# Nanobody variants against a Rhizobiaceae nitrate reductase

The target is nitrate reductase from Rhizobiaceae, possibly a single domain of it: MNPLSRGSGGLLGRTREIKAWTRDIFNLPEDALVSVNELACHLPGCPPKETVVLMMFSDQTVQVSIHKAILEVTKEDISRTFSAAAANSN

The starting nanobody, numbered sequentially like the target, is: QVQLQESGGGLVEAGGSLRLSCLGSGLVERFMAAGWFRQAPGKEREFVASIYLRSGITNYADSVKGRFTISRDNAKNTVYLQMSSLKPEDTAVYYCAGLNWSLRFVWGQGTQVTVSS

A model of the two together, with the target as the first chain:
Amino acid sequence: MNPLSRGSGGLLGRTREIKAWTRDIFNLPEDALVSVNELACHLPGCPPKETVVLMMFSDQTVQVSIHKAILEVTKEDISRTFSAAAANSN
Amino acid sequence: QVQLQESGGGLVEAGGSLRLSCLGSGLVERFMAAGWFRQAPGKEREFVASIYLRSGITNYADSVKGRFTISRDNAKNTVYLQMSSLKPEDTAVYYCAGLNWSLRFVWGQGTQVTVSS
């Protein structure tokens, strides 16, 4: 049964948008799979939720993490992967 | 791995313009995105602009929005940074960087941009 109600229908819709934004920004091939999951953050000072986007290719998986709940994720958050990766490399 | 080569840096008066180029063998095939960082003396390296090479989607640091434009020519394996309305605070070494699909950076050697007041 569809777990969505009117109040939670936005979660499935935003998940679909995040997948579409991910495919668009990275221009993913048709056979790549995109998974979007929301995880709890247990660290002090961390936002309580994190959105994990997985891009699954035949030979590897690439993970992008956004420190927001799925409903708060924007297309700009996904496009910021470049600058966010630099902060981690320092 | 792919070697990145910057060019186009130099000395320019405030208000002036420069175009930086970044050439990399296999750029579009190897990188999801490319972009520019800069480092002024005594400061941390900071993000300037990025472009996703296949989609053309761009991002900019707030300090350069409206003045700098990043673009790419995939056929030439080249990414450009058009800098306009330059200010003395834009003085820095500018580094081209490519972000591969393992989320690791490949860096160029840097090109000096100096903006005189």

Nothing here rests on measurement; all structures and effects on binding are predicted.

1. Given Y52L+A97G+L103M, the mutant is expected to fall far short of the starting design in binding. The binder's Y52, in CDR2, lies against target I25, F26 and S79 and hydrogen-bonds to the backbone of S79, T81 and F82. Leucine keeps the I25 and F26 contacts but has no hydroxyl for those bonds, and neighbouring CDR2 residues lose contacts too. Position 97 only grazes target F82 either way. M103 extends from target V62 to Q63 and V64, and binder F105 and W107 gain contacts. These gains probably cannot offset the loosened CDR2.

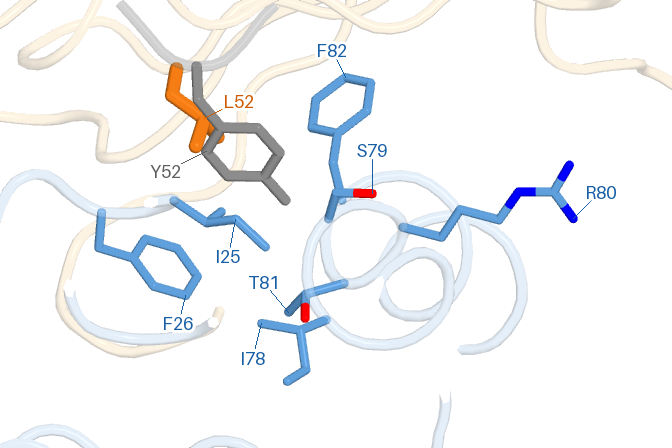
Y52L near target I25, F26, S79, T81 and F82, with the old side chain gray, the new one orange and target residues blue. Throughout, dashed lines are the polar contacts of just the one model drawn; some don't hold up in repeat predictions, and the text doesn't count them.

2. The S55K+A97Y mutant is predicted to lose much of the starting design's affinity. The binder's S55 touches target I25 and hydrogen-bonds to its backbone, a short-range role that a long lysine may fill poorly. A97, at the base of CDR3, skims target F82 and may lack room for a ring. The mutant has no reliable bound model, so either replacement could be responsible.

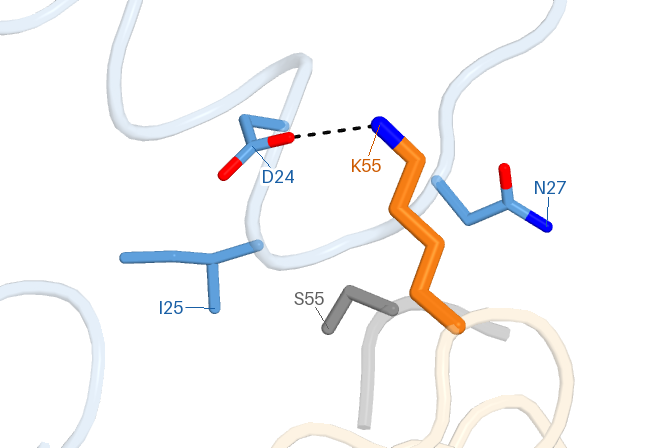
S55K beside target D24, I25 and N27.

3. With M32K+S50F+F105I, the binder is modelled to grip the target far less well. In the starting design, binder M32 rests on target F26, S50 on F82, and F105 on F82, A85 and A86. The replacements bring a charge to an aromatic contact, enlarge a small residue beside F82 and trade a flat ring for a branched chain. Any of these could disturb the fit, and no dependable pose emerges to tell them apart.

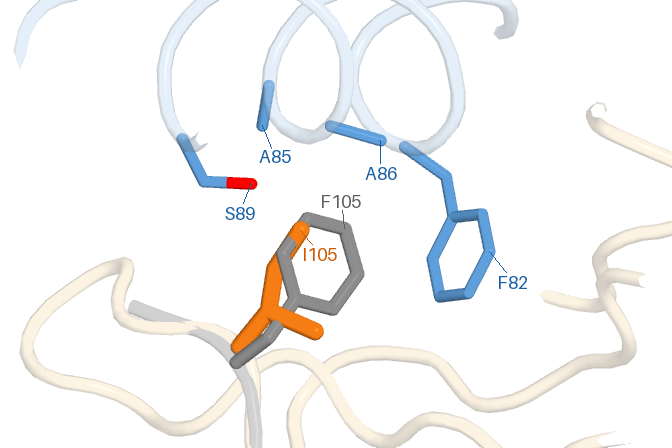
F105I, laid onto the earlier design's pose, near target F82, A85, A86 and S89.

4. Carrying A97F+L99S+S102P, the binder is expected to attach much less firmly. All of these lie in CDR3, where L99 covers target T81, F82 and A85, while A97 and S102 only brush F82 and Q60 respectively. Serine gives up hydrophobic cover, phenylalanine adds bulk and proline restricts the loop. These are only possible causes, since the mutant cannot be placed on the target with confidence.

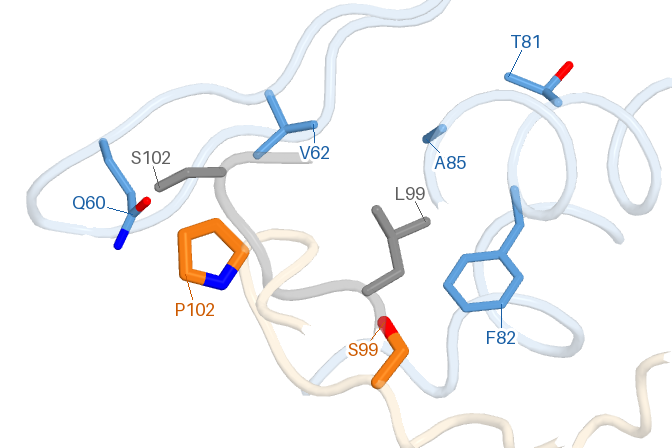
L99S and S102P with target Q60, V62, T81, F82 and A85.

5. Introducing R30S+F31A+F105L raises the binder's predicted affinity. Its CDR1 positions 30 and 31 have no steady target contact before or after, and L105 covers target F82, A85 and A86 as phenylalanine did. Nearby, binder A97 settles against F82 and L103 reaches V64, while L99 leaves A85 and W101 leaves F26. This reshuffle does not clearly explain the gain. All three replacements are carried forward in the best design so far.

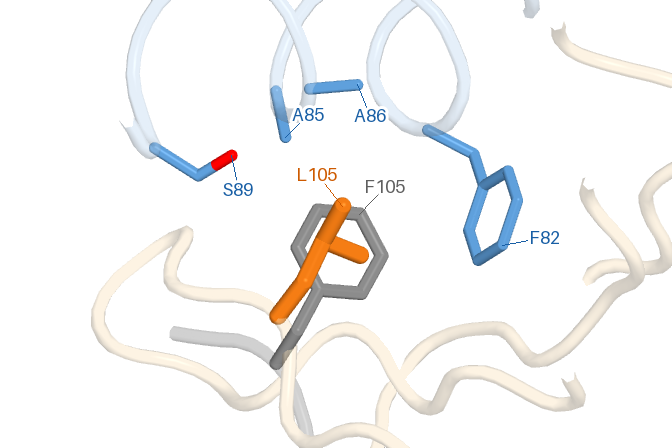
F105L facing target F82, A85, A86 and S89.

6. Given S50A+N59F, the mutant is expected to bind less well than the best design so far. In CDR2, A50 still meets target F82, and F59 still touches target S79 but cannot form the hydrogen bond that asparagine makes there. Binder A33 also loses its contact with F82. The cost may come from the bulky ring at 59 or the missing hydroxyl at 50.

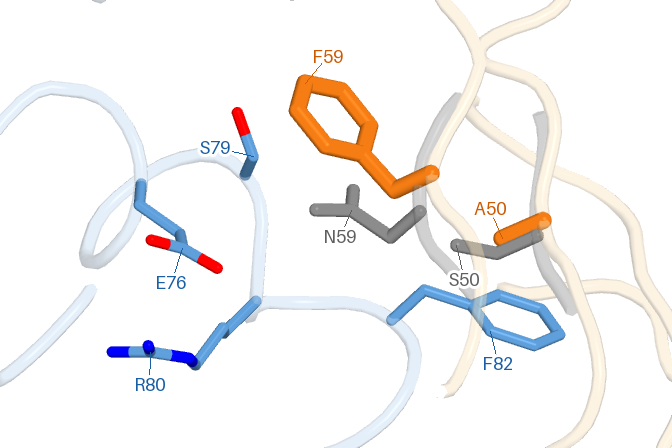
N59F and S50A near target E76, S79, R80 and F82.

7. The A33G+N59V mutant is predicted to gain affinity over the best design so far. The binder's V59 stays against target S79 without a hydrogen bond, so that bond appears dispensable and is unlikely to explain mutant 6 by itself. G33, in CDR1, draws back from target F82, as does binder A97, while Y52 now lies against it. Removing the methyl group at 33 may let the tyrosine settle closer, though the replacements are not tested separately. Both are kept.

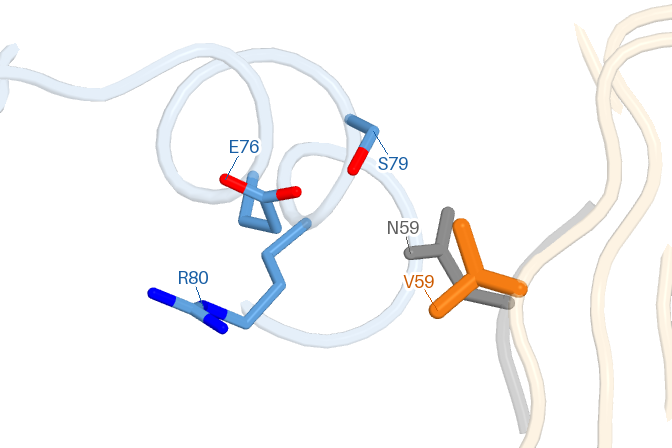
N59V beside target E76, S79 and R80.

8. With R54Q+S55T+W101E, the modelled grip is far weaker than that of the best design so far. Before the change, binder R54 leans on target N27, S55 hydrogen-bonds to the I25 backbone, and W101 in CDR3 lies against L28 and F57. No trustworthy pose is found afterwards. Putting a carboxylate in place of a large ring on that hydrophobic patch is the likeliest cause, but the milder CDR2 replacements may contribute.

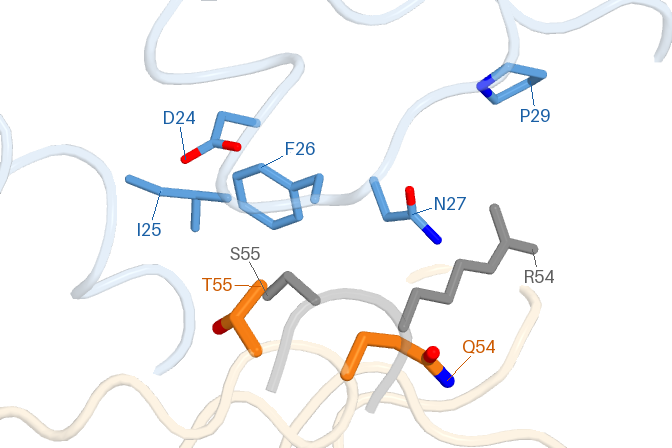
S55T and R54Q near target D24, I25, F26, N27 and P29.

9. Carrying M32I+L105F, the binder is predicted to attach less firmly than the best design so far. Its I32 still touches target F26, and the restored F105 covers the same F82, A85 and A86 as leucine. Binder L99 shifts from target T81 to A85. The contacts offer little explanation, although a β-branched isoleucine may adapt to F26 less easily than flexible methionine.

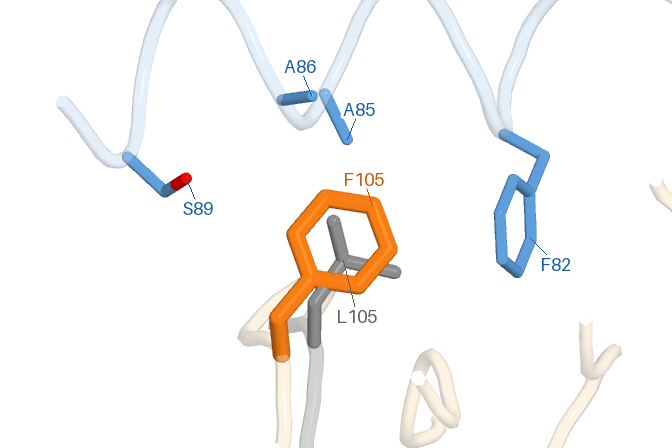
L105F next to target F82, A85, A86 and S89.

10. Introducing M32Y+S50F sharply lowers the predicted affinity. Binder M32 and S50 contact target F26 and F82 respectively, and each replacement brings a large ring up to one already there. Aromatic rings can stack well, but only if there is space. As in mutant 3, which also has S50F, no convincing complex emerges. Crowding at 50 would fit both results, although both mutants also replace M32.

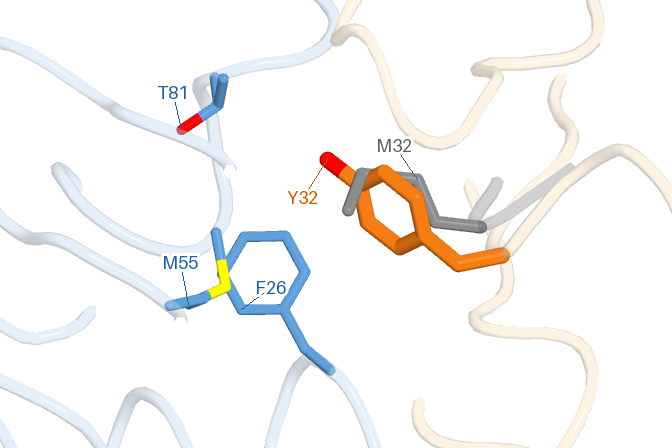
M32Y near target F26, M55 and T81.

11. Given S50G+R104T, the mutant is expected to fall well below the best design so far in binding. The binder's G50 scarcely reaches target F82, and Y52 loses its hydrogen bond to the F82 backbone. In CDR3, T104 gives up the arginine's marginal contact with target S89. Every mutant that replaces S50 has fared worse, which suggests that serine has the right size and polarity to sit by F82 and support Y52, though it is never changed alone.

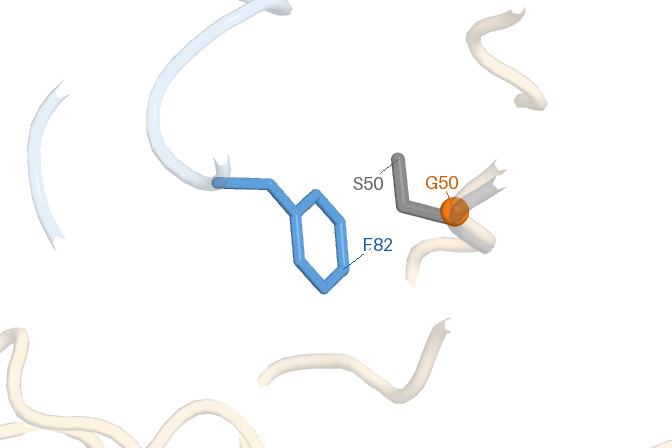
S50G beside target F82.

12. The I57V+L105F mutant is predicted to gain affinity over the best design so far. In CDR2, I57 contacts target D24 and I25, whereas the shorter valine only grazes I25. F105 again covers F82, A85 and A86, binder L99 again moves from T81 to A85, and W101 regains V62. Since L105F also appears in mutant 9, the opposite outcomes point to its partners, with I57V suiting this interface better than M32I. The contacts do not show why a smaller residue at 57 would help. Both replacements are carried forward.

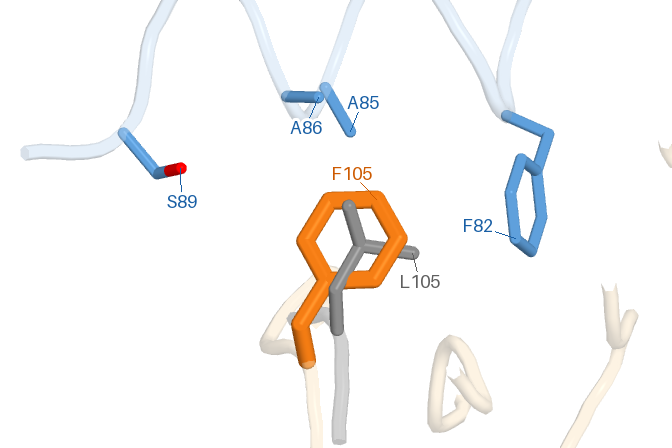
L105F with target F82, A85, A86 and S89.

13. With M32L+G33R+A97F, the binder is modelled to hold the target far more weakly than the best design so far. Its M32 rests on target F26, while G33 and A97 lie at the fringe of F82. The mutant yields no reliable pose. Arginine and phenylalanine probably overfill the space around F82, in keeping with the large predicted losses whenever a ring is placed at 97. The effect of M32L cannot be separated out.

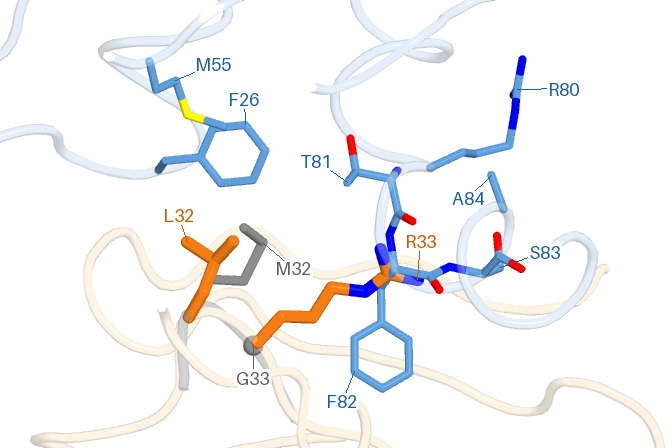
M32L and G33R, laid onto the earlier design's pose, near target F26, M55, T81 and F82.

14. Carrying L99I+F105Q, the binder is expected to attach far less firmly than the best design so far. Its I99 keeps target F82 and A85 and adds A86, and W101 regains F26. Q105, however, leaves F82, A85 and A86 and touches only S89. The loss probably comes from removing hydrophobic cover from this helix face, which both phenylalanine and leucine provide.

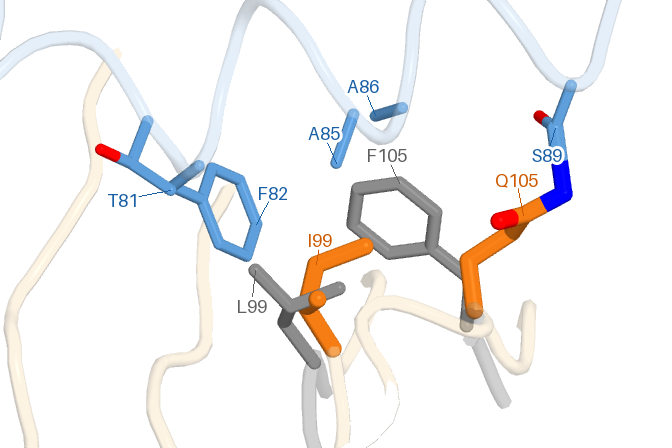
F105Q and L99I near target T81, F82, A85, A86 and S89.

15. Introducing G33S+Y52S greatly lowers the predicted affinity. In the best design so far, binder Y52 spans target I25, F26, S79 and F82 and hydrogen-bonds to the backbone of S79, T81 and F82. Serine has a hydroxyl but is presumably too short to deliver it there, and S33 adds a side chain where glycine just clears F82. Without a credible pose, these explanations remain inferences.

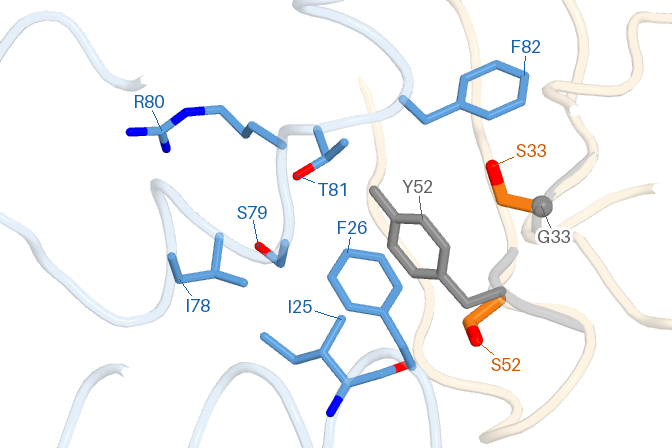
Y52S and G33S, laid onto the earlier design's pose, near target I25, F26, S79, T81 and F82.

16. Given Y52V+R54P+L99F, the mutant is expected to bind far less well than the best design so far. Valine lacks the reach and hydroxyl of the binder's Y52. R54 touches target N27 and shares backbone hydrogen bonds with it, which proline, lacking an amide hydrogen, could disrupt. F99 may crowd target F82 and A85, where leucine fits. No bound arrangement is well supported, so the blame cannot be divided.

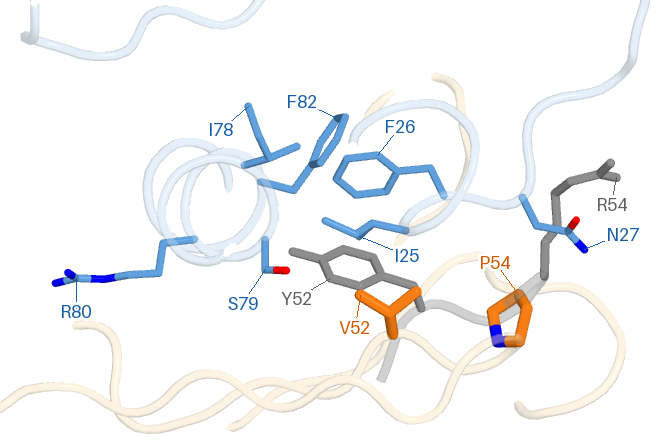
Y52V and R54P near target I25, F26, N27, S79 and F82.

The best design overall is mutant 12, which is predicted to bind far better than the start and has a confidently modelled interface. It carries R30S+F31A+A33G+I57V+N59V, with position 105 back to phenylalanine.

Its sequence is: QVQLQESGGGLVEAGGSLRLSCLGSGLVESAMGAGWFRQAPGKEREFVASIYLRSGVTVYADSVKGRFTISRDNAKNTVYLQMSSLKPEDTAVYYCAGLNWSLRFVWGQGTQVTVSS

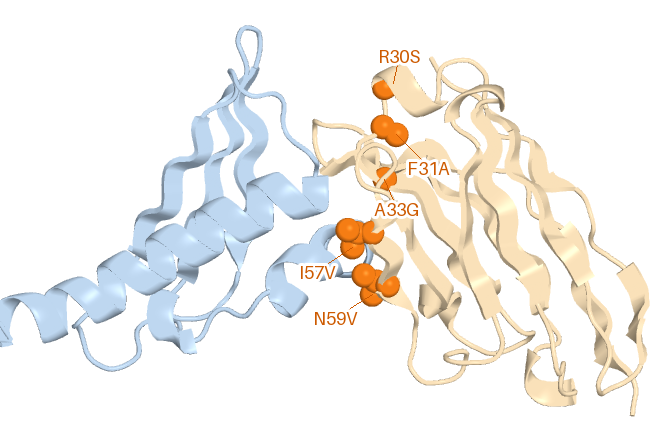
The final complex, with the target pale blue, the binder pale orange and the side chains that differ from the start as orange spheres.

The predictions favor a binder that encloses target F82 and covers the neighbouring helix face at S83, A85 and A86. Framework F37 and F47 do this together with L99 and a hydrophobic residue at 105, either phenylalanine or leucine. Close to F82, the favored residues are small: G33, S50 and A97.

The binder's Y52 appears central, with a ring that bridges target I25, F26 and F82 and a hydroxyl suited to the backbone around S79 to F82. Beside it, the predictions favor keeping R54 and S55 for their hydrogen bonds to target N27 and I25, and flexible M32 against F26. W101 and L103 supply hydrophobic cover for the target's L28, F57 and V62 patch. Valine is enough at binder positions 57 and 59, and small residues serve at 30 and 31.

The predictions disfavor replacing Y52 or S50, adding bulk at 33 or 97, and putting polar or charged side chains at 32, 99, 101 or 105. Every mutant combines replacements, so these preferences reflect patterns across mutants and are less certain for any single position.